# How a nanobody meets the helices and loops of a LuxR-type regulator

## The two chains and the site

Target, LuxR C-terminal-related transcriptional regulator from Serratia (possibly only one domain of it): MDRDHIKITERERDVLICLSFGMDLSNVASFLDIHRKTASYYKNSIMKRLGFRKTALLLEWLRTESARELIYYN

Starting binder, a nanobody: QVQLVESGGGLVQPGRSLRLSCAASGYTLSNSVVAWYRQAPGKQRELVASINSKGMTLYADSVKGRFTISRDNGKNTVYLQMNSLKPEDTAVYYCNVLFRGYWGQGTQVTVSS

The predicted pose of the binder on its target:
């Protein structure tokens, strides 16, 4: 999948950043001052837009340079 | 209109300290998650530190133990105390309100002997 053309929202980016620091959804929700359902919604929206079927694949991708380019330049 | 204005940047020698301020107008920071980002020439913008409405903090590994983020809700301001500055801390520093997309214009920090 060519992720260079995918746009993410500010809220999706903030969730991705928290996940990239190793937070689980509970910690993401607590840190961002949002409900856990809201954090889950954004994580699932991100996964769908990026084409990941499993959270483990998203987390592995978050360690890559491509992920950093999407998160910090978009 | 919302404005975030960073200040406190400058040119300092390695080992010195600076305190950055991010003052907001047109928006109340007290219930917000606020972050400091930095960008050096030719590099990606990176998260430096973040603080949520309850005072929980997050720091990049490169600044842990040297930088402290804090907030003063009475002044509608968030601070970044930067101690033991190194040349690799040279960058433009931006403040950002998460989930709202508000960004300041940035303040330059240059650490050089």
């Amino acid at each position: 999948m060519d992720r260079d053309h995918i746009k993410i929202t500010e809220r999706e980016r903030d969730v991705l950043i928290c996940l990239s620091f190793g937070m689980d959804l509970s910690n993401v929700a607590s840190f961002l001052d949002i409900h856990r359902k809201t954090a889950s919604y954004y994580k699932n929206s991100i996964m769908k837009r990026l084409g990941f079927r499993k959270t483990a694949l998203l987390l592995e991708w978050l360690r890559t340079e491509s992920a950093r380019e999407l998160i910090y330049y978009n | 209109q919302v404005q975030l204005v960073e200040s406190g940047g400058g040119l300092v020698q390695p080992g010195r300290s600076l305190r950055l301020s991010c003052a907001a107008s047109g928006y109340t920071l007290s219930n917000s998650v606020v972050a400091w980002y930095r960008q050096a020439p030719g590099k990606q913008r990176e998260l430096v530190a973040s603080i949520n409405s309850k005072g929980m903090t997050l720091y990049a590994d490169s600044v842990k133990g040297r930088f402290t983020i804090s907030r003063d809700n009475g002044k509608n301001t968030v601070y970044l105390q930067m101690n033991s500055l190194k040349p690799e801390d040279t960058a433009v520093y931006y403040c950002n309100v998460l989930f709202r997309g508000y960004w300041g214009q940035g303040t330059q920090v240059t650490v050089s002997s």

Numbering runs sequentially along each chain as shown, so it does not follow an antibody numbering scheme. Every structure and every binding outcome described here is computed; nothing has been measured. Domains of this family typically bind DNA through a helix-turn-helix.

The starting binder approaches the target with two loops and part of its framework. CDR2 lies over a greasy patch of the target, made of Phe21, Met23 and Phe31. There, binder Asn52 also uses its side chain to hydrogen-bond to the backbone of target Ser30 and Phe31, while binder Ser53 and Lys54 engage target Asp33. CDR3 places binder Phe99 among target Arg11, Asp14, Val15, Leu32 and Ile34, with binder Leu98 beside Asp14. Framework residues Tyr37, Gln44 and Leu47 of the binder reach target Ile17, Phe21, Glu69 and Tyr72.

Each design below changes one or two binder residues of the template, which is the best design so far. A change is carried forward only if the new design is predicted to bind better.

## Phe99 in CDR3 and Asn52 in CDR2

The first design combines p.Met56Ile + p.Phe99Asp, and the pair is predicted to reduce affinity for the target greatly. In the template, Met56 in CDR2 lies against target Phe31, and Phe99 fills the CDR3 contact described above. With both changes, the model gives no reliable placement for either residue. A likely reason is that aspartate swaps a large nonpolar surface for a negative charge near target Asp14, but the pair cannot show how much Met56 matters. The template is unchanged.

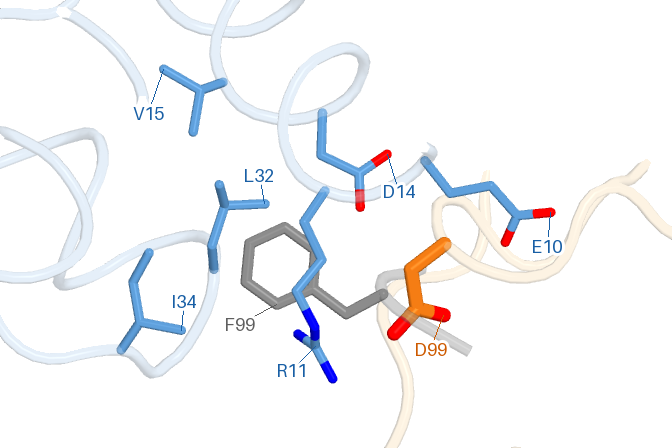
Close-up of p.Phe99Asp with the old side chain in gray, the new one in orange and target residues, including Arg11, Asp14 and Leu32, in blue. Dashes in these pictures mark polar contacts in a single prediction; some don't hold up in repeat predictions, and the text doesn't count them.

After p.Asn52Asp, the binder is predicted to hold on to the target far more loosely than the template does. Asn52 sits in CDR2, where its side chain bonds to the backbone of target Ser30 and Phe31 and also rests on Phe31. The aspartate has no dependable modelled position. The two side chains are nearly the same size, so the added negative charge, with target Asp33 close by, is the probable problem. The template stays.

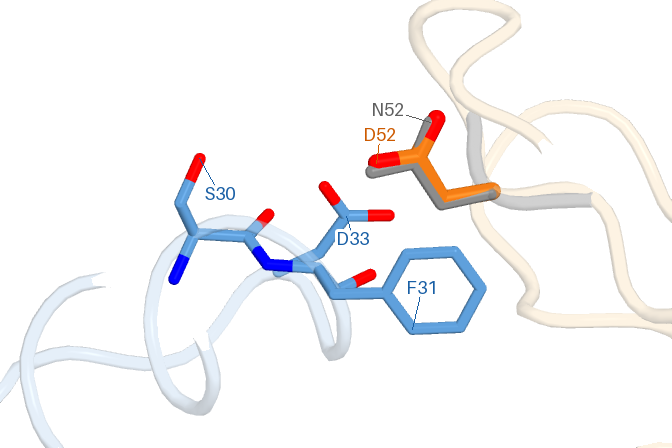
Close-up of p.Asn52Asp, laid onto the earlier design's pose, with target Ser30, Phe31 and Asp33.

The p.Phe99Gly change appears detrimental to binding in the prediction, though not drastically so. Glycine keeps the hydrogen bond from the binder's backbone to target Asp14, but all the side-chain packing at this position disappears. Ser53 also loses its backbone hydrogen bond to target Asp33. The outcome suggests that the backbone bond cannot make up for the missing bulk. The template is kept.

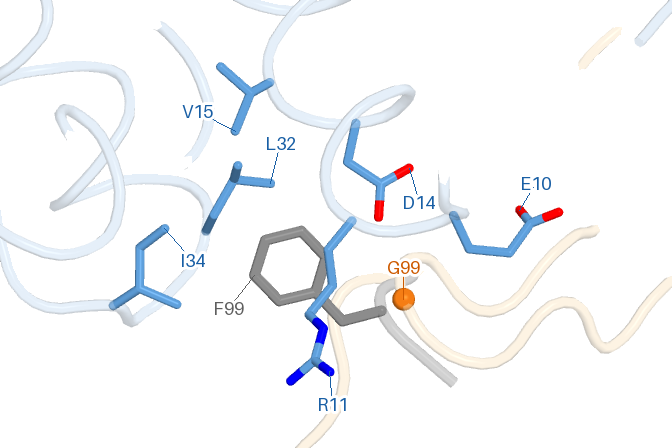
Close-up of p.Phe99Gly with target Arg11, Asp14, Val15, Leu32 and Ile34.

On its own, p.Phe99Asp is predicted to reduce affinity for the target greatly. This separates it from the Met56 change: aspartate at position 99 is enough for a large loss. Again its contacts cannot be modelled with confidence. Since glycine costs less here, the charge itself probably adds to the harm of losing the aromatic ring. The template does not move.

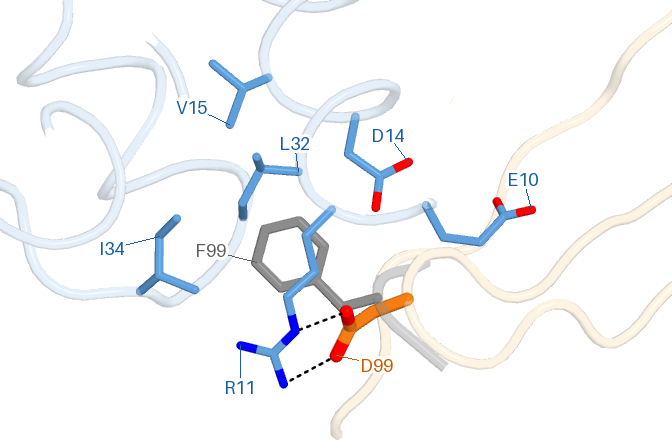
Close-up of p.Phe99Asp as a single change, with target Asp14, Val15 and Leu32 among the residues drawn.

## Lys54, Arg100 and Gly101 at the loop tips

After p.Lys54Arg + p.Gly101Asp, the binder is predicted to hold on to the target far more loosely than the template does. Lys54, in CDR2, forms a salt bridge with target Asp33; Gly101, in CDR3, only grazes target Glu10. Neither replacement has a trustworthy modelled contact. Arginine keeps the positive charge, whereas aspartate brings a negative one towards Glu10, so repulsion there is a plausible cause, but the pair leaves the blame undivided. The template remains.

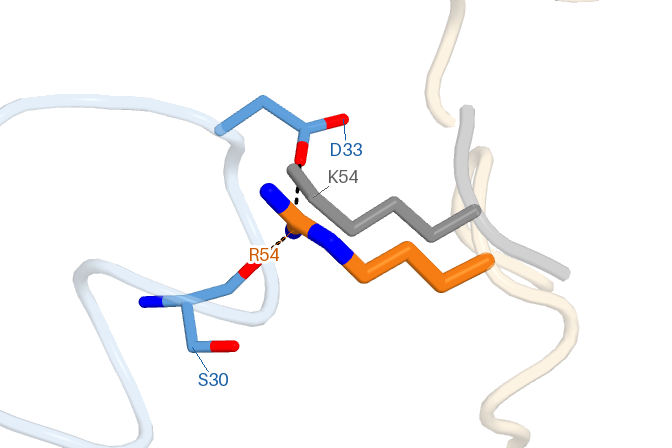
Close-up of p.Lys54Arg with target Ser30 and Asp33.

The p.Arg100Pro change appears detrimental to binding, by a plain margin in the prediction. Arg100, in CDR3, has no steady contact with the target, and the proline merely brushes Glu10. The losses fall on its neighbors: Lys54 gives up its salt bridge with target Asp33, and Phe99 loses both its backbone hydrogen bond to Asp14 and its packing on Ile34. Proline's rigid ring may disturb the loop that positions Phe99. The template carries on as before.

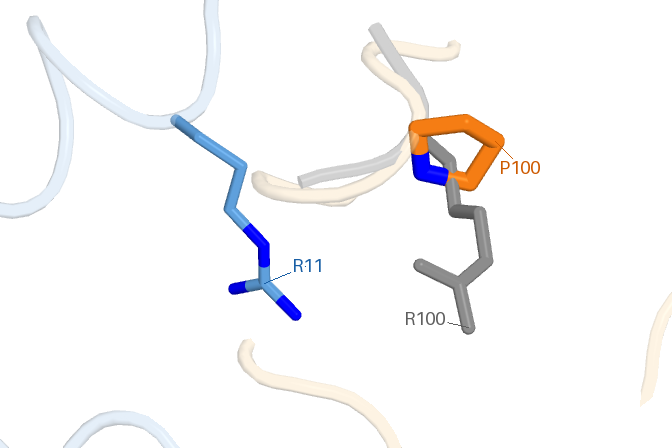
Close-up of p.Arg100Pro with target Arg11.

The p.Gly101Leu change is predicted to reduce affinity for the target. Glycine's slight touch on target Glu10 becomes real packing by leucine, yet the backbone hydrogen bond from Ser53 to target Asp33 is lost. More contact is not automatically better contact: a greasy side chain against a charged one is probably a poor match. The template is still the starting design.

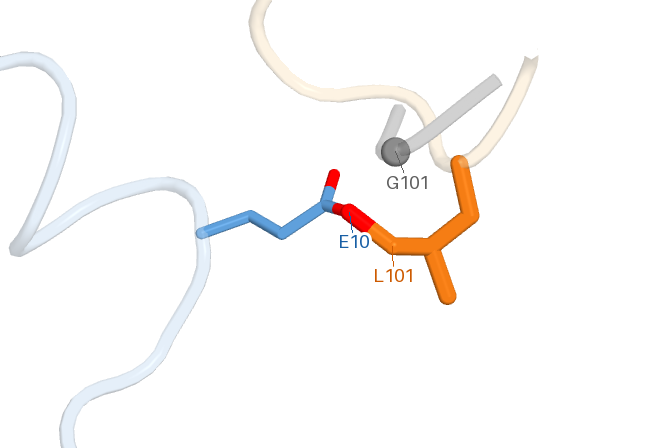
Close-up of p.Gly101Leu with target Glu10.

## Asn52 and Leu58 in CDR2

After p.Asn52Ile, the binder is predicted to hold on to the target far more loosely than the template does. Isoleucine is nonpolar, so it cannot form the side-chain hydrogen bonds that asparagine makes to the backbone of Ser30 and Phe31. No firm contact is modelled in their place. Losing that polar group is the likeliest explanation, even with greasy Phe31 next door. The template holds.

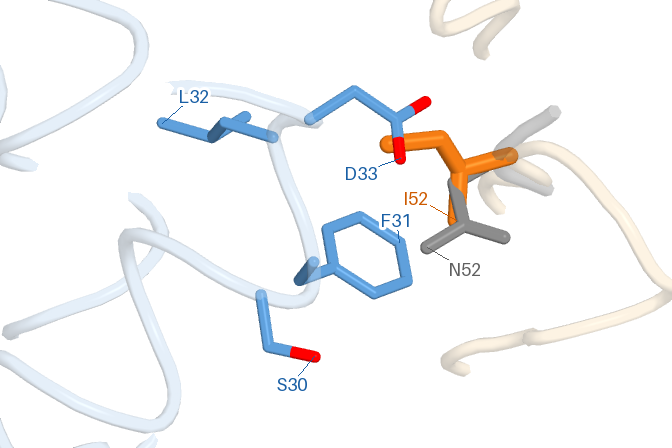
Close-up of p.Asn52Ile, laid onto the earlier design's pose, with target Ser30, Phe31, Leu32 and Asp33.

The p.Leu58Ile change appears beneficial to binding in the prediction. Leu58, in CDR2, packs on target Phe21, Met23 and Phe31; isoleucine keeps Phe21 and Phe31 but not the contact with Met23. The two side chains are equally large and equally nonpolar, so the character of the patch is preserved, but the contacts do not explain the gain. The template now carries Ile58.

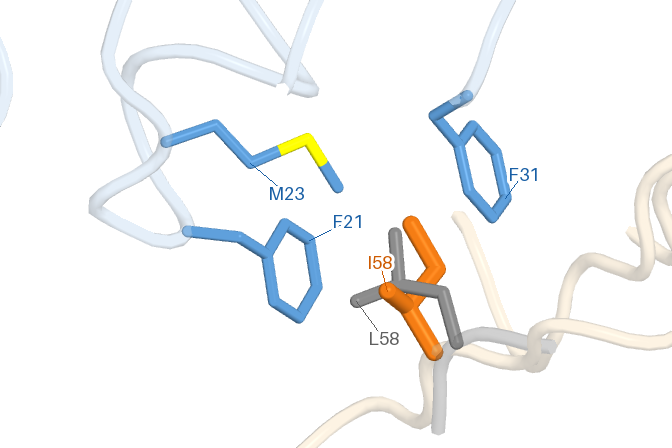
Close-up of p.Leu58Ile with target Phe21, Met23 and Phe31.

## Leu98 in CDR3

The p.Leu98Arg change is predicted to reduce affinity for the target greatly. Leucine packs on target Asp14, while arginine forms salt bridges with Glu10 and Asp14, which looks attractive on paper. Next door, however, Phe99 loses its backbone hydrogen bond to Asp14 and its packing on Tyr42. The large, charged side chain probably gains its partners at the expense of Phe99. The template keeps Leu98.

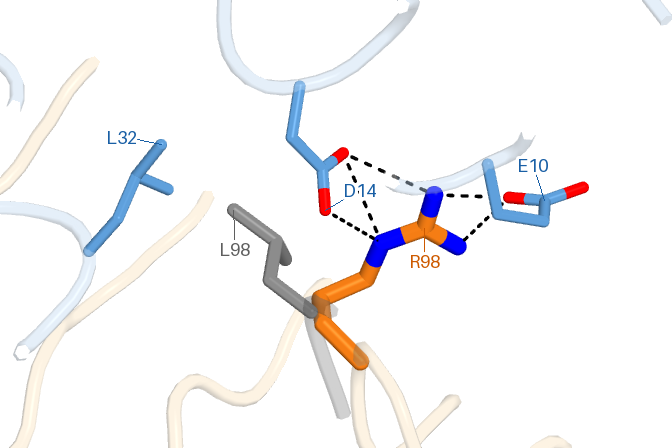
Close-up of p.Leu98Arg with target Glu10, Asp14 and Leu32.

After p.Leu98Met, the binder is predicted to hold on to the target more tightly than the template does. Methionine still packs on target Asp14 and adds Leu32. Elsewhere, the side chain of Gln44 gains a hydrogen bond to the backbone of Glu69 and packing on Tyr72, while Phe99 gives up its packing on Asp14. A long, nonpolar side chain seems to suit this spot because it reaches Leu32 without bringing a charge. Met98 joins Ile58 in the template.

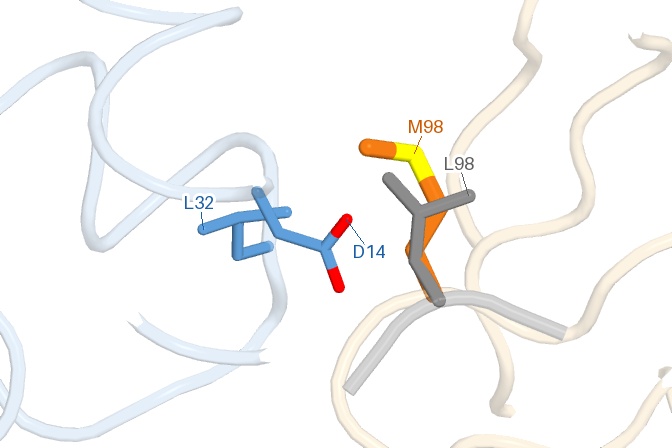
Close-up of p.Leu98Met with target Asp14 and Leu32.

## Where CDR2 and CDR3 work side by side

The p.Ser50Tyr change appears strongly detrimental to binding in the prediction. Ser50 is a small CDR2 residue resting on target Phe31. Tyrosine touches more, packing on Ile17, Phe21 and Phe31, but Gln44 loses its bond to the backbone of Glu69 and its packing on Tyr72, and Asn52 loses its bond to the backbone of Ser30. The ring is probably too big to fit without disturbing these neighbors. The template is retained.

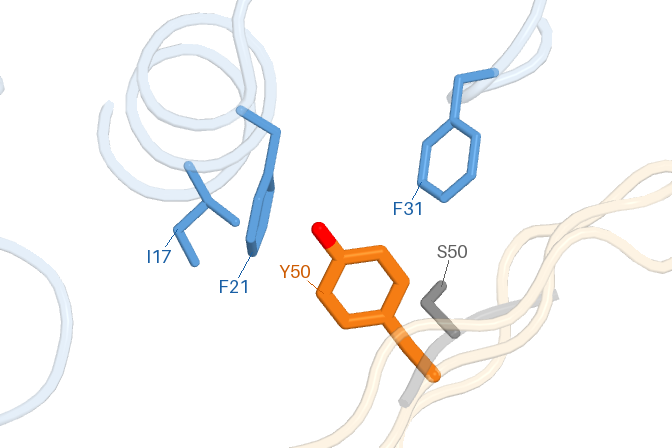
Close-up of p.Ser50Tyr with target Ile17, Phe21 and Phe31.

The pair p.Asn52Phe + p.Gly101Arg is predicted to reduce affinity for the target greatly. Phenylalanine cannot replace asparagine's side-chain hydrogen bonds, which is a reasonable suspect. Arginine at 101 would place a positive charge near target Glu10, but neither new residue has a reliable modelled contact, and the pair cannot tell the two effects apart. The template stands.

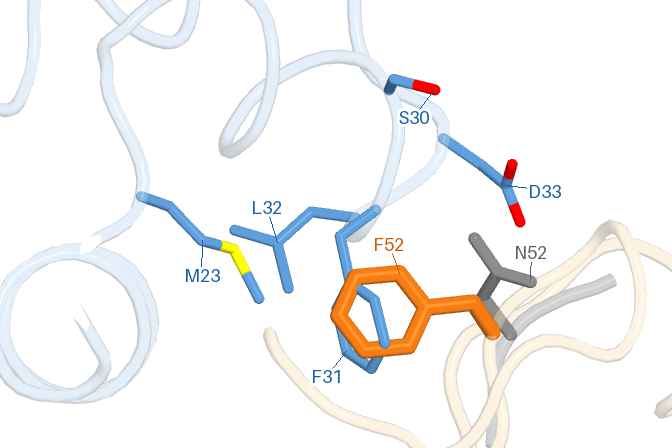
Close-up of p.Asn52Phe, laid onto the earlier design's pose, with target Met23, Ser30, Phe31, Leu32 and Asp33.

After p.Ser50Gly + p.Phe99Tyr, the binder is predicted to hold on to the target more loosely than the template does. Glycine barely meets Phe31. In the template, Phe99 makes backbone hydrogen bonds to target Arg11 and Asp14 and packs on Arg11, Leu32, Ile34, Thr38 and Tyr42; tyrosine keeps the bonds but loses Leu32 and Thr38. Its polar hydroxyl may suit this mostly greasy pocket less well, though the glycine could share the blame. The template stays put.

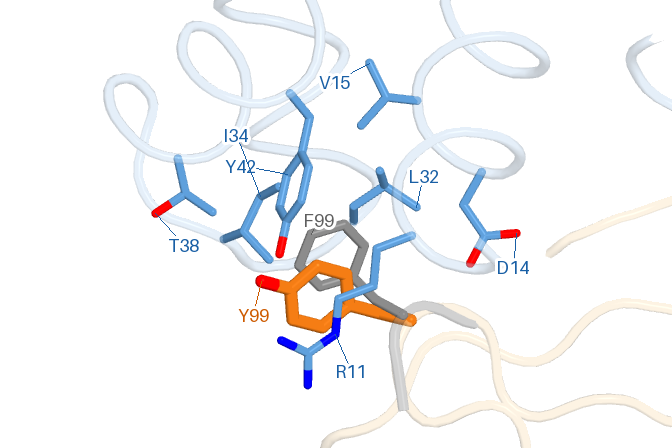
Close-up of p.Phe99Tyr with target Arg11, Leu32, Thr38 and Tyr42 among the residues drawn.

The pair p.Thr57Ile + p.Phe99Trp appears beneficial to binding in the prediction. Residue 57, in CDR2, scarcely meets target Phe31 before or after. Tryptophan keeps every contact of Phe99, including both backbone hydrogen bonds, and adds packing on Asp14 and Val15. Its larger aromatic surface is the likelier source of the gain, but the two changes were not separated. The template now has Ile57, Ile58, Met98 and Trp99.

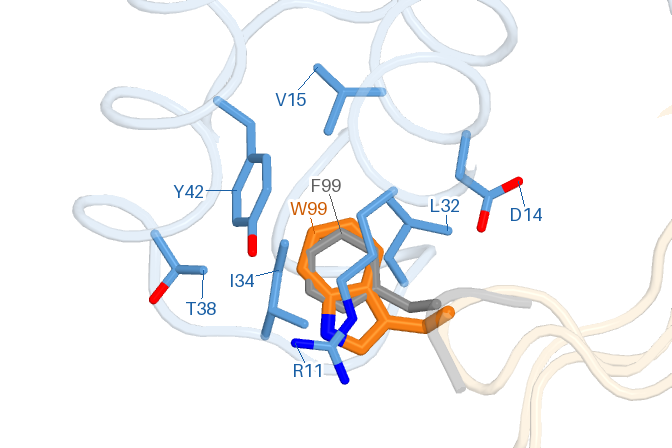
Close-up of p.Phe99Trp with target Arg11, Asp14, Val15, Leu32, Ile34, Thr38 and Tyr42.

## Asn52, Ser50 and Met56 in CDR2

Alone, p.Asn52Phe is predicted to reduce affinity for the target greatly. Phenylalanine packs on target Cys18, Met23 and Phe31, and two neighbors gain packing: Glu46 on Tyr73 and Met56 on Met23. Against this, asparagine's bonds to the backbone of Ser30 and Phe31 are gone, Tyr37 leaves Ile17 and Tyr72, and Glu46 loses its salt bridge with Arg68. Extra greasy contact apparently does not repay the lost polar ones. The template keeps Asn52.

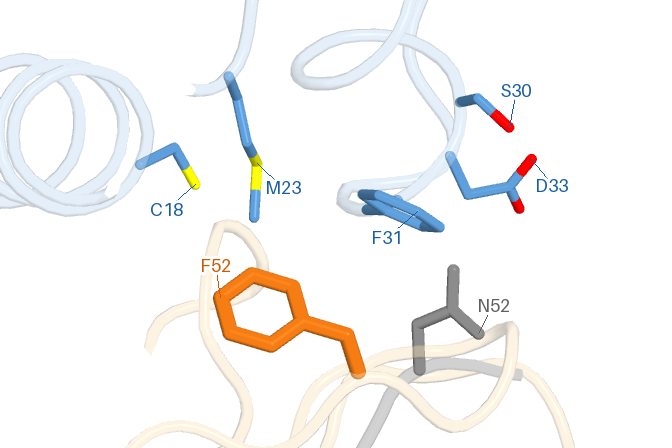
Close-up of p.Asn52Phe with target Cys18, Met23, Ser30, Phe31 and Asp33.

After p.Ser50Trp + p.Met56Arg, the binder is predicted to hold on to the target far more loosely than the template does. Tryptophan packs on target Ile17, Cys18, Met23 and Phe31, and Arg56 still packs on Phe31. Yet Glu46 loses its salt bridge with Arg68 and its packing on Tyr72, and Asn52 loses its bond to the backbone of Ser30. Crowding by the large ring is a fair inference, though the arginine may contribute. The template is unaltered.

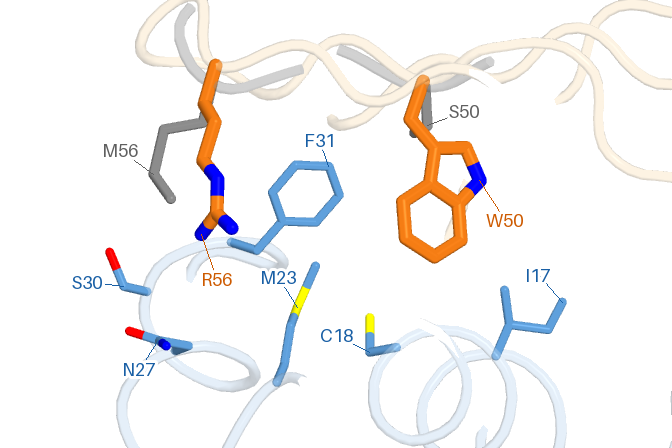
Close-up of p.Ser50Trp + p.Met56Arg with target Ile17, Cys18, Met23 and Phe31 among the residues drawn.

The p.Asn52Ile change, now made in the improved template, appears strongly detrimental to binding in the prediction. As in the starting design, isoleucine has no dependable modelled contact and cannot supply the side-chain hydrogen bonds. The changes gathered at 57, 58, 98 and 99 evidently do not remove the need for asparagine. The template stays as it is.

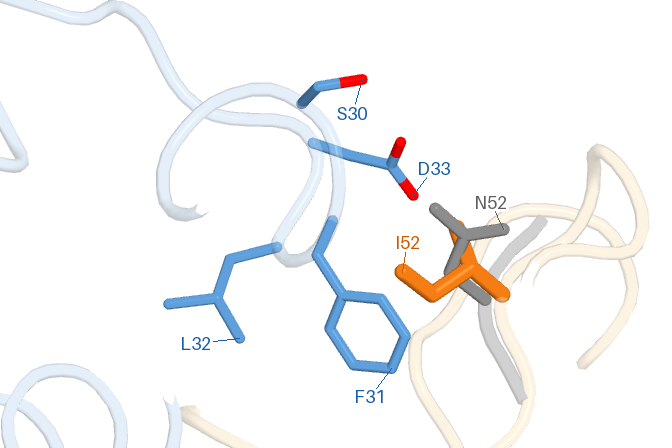
Close-up of p.Asn52Ile, laid onto the earlier design's pose, with target Ser30, Phe31, Leu32 and Asp33.

## The complete interface

The best design overall is therefore the one carrying p.Thr57Ile + p.Leu58Ile + p.Leu98Met + p.Phe99Trp, predicted to bind far better than the starting binder: QVQLVESGGGLVQPGRSLRLSCAASGYTLSNSVVAWYRQAPGKQRELVASINSKGMIIYADSVKGRFTISRDNGKNTVYLQMNSLKPEDTAVYYCNVMWRGYWGQGTQVTVSS

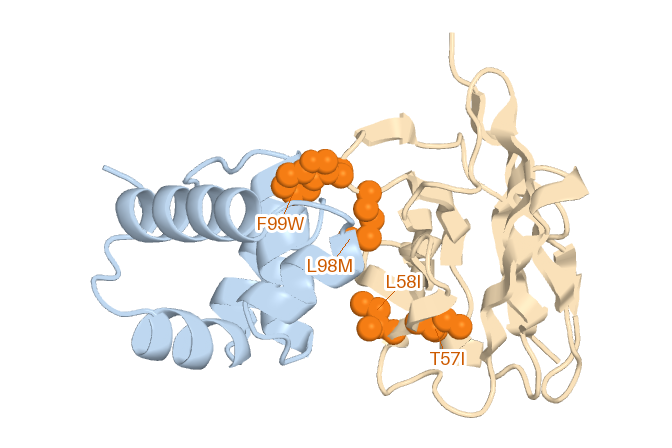
The whole complex, target in pale blue and binder in pale orange, with the side chains that differ from the start as orange spheres.

## What this target wants from a binder

The predictions favor a binder that fills the greasy surface without giving up its polar anchors. At position 99, they favor a large, mostly nonpolar aromatic side chain among target Arg11, Val15, Leu32, Ile34 and Tyr42. Tryptophan looks best, with the caveat that it arrived together with Ile57; glycine is too small, and aspartate is much worse. Position 98 favors a nonpolar side chain, with methionine ahead of leucine, and disfavors arginine despite its salt bridges.

In CDR2, asparagine at 52 is the clearest requirement. Aspartate, isoleucine and phenylalanine each bring a large predicted loss on their own, consistent with a need for an uncharged polar side chain that bonds to the backbone of Ser30 and Phe31. Position 50 favors small serine: tyrosine alone is costly, while tryptophan and glycine were tried only alongside other changes. Position 58 favors isoleucine over leucine, for reasons the contacts leave open.

At the loop tips, glycine at 101 is preferred to leucine, and arginine at 100 to proline. Charged residues at 101 and arginine at 54 remain unresolved because they were tested only in pairs. The framework also deserves protection: in the final model, Glu46 forms a salt bridge with target Arg68, and Gln44 and Arg45 engage the target's Tyr73 and Asn74. The broadest caution is to avoid judging a change by its own new contacts alone, since several designs gain packing at one position while losing more valuable interactions nearby.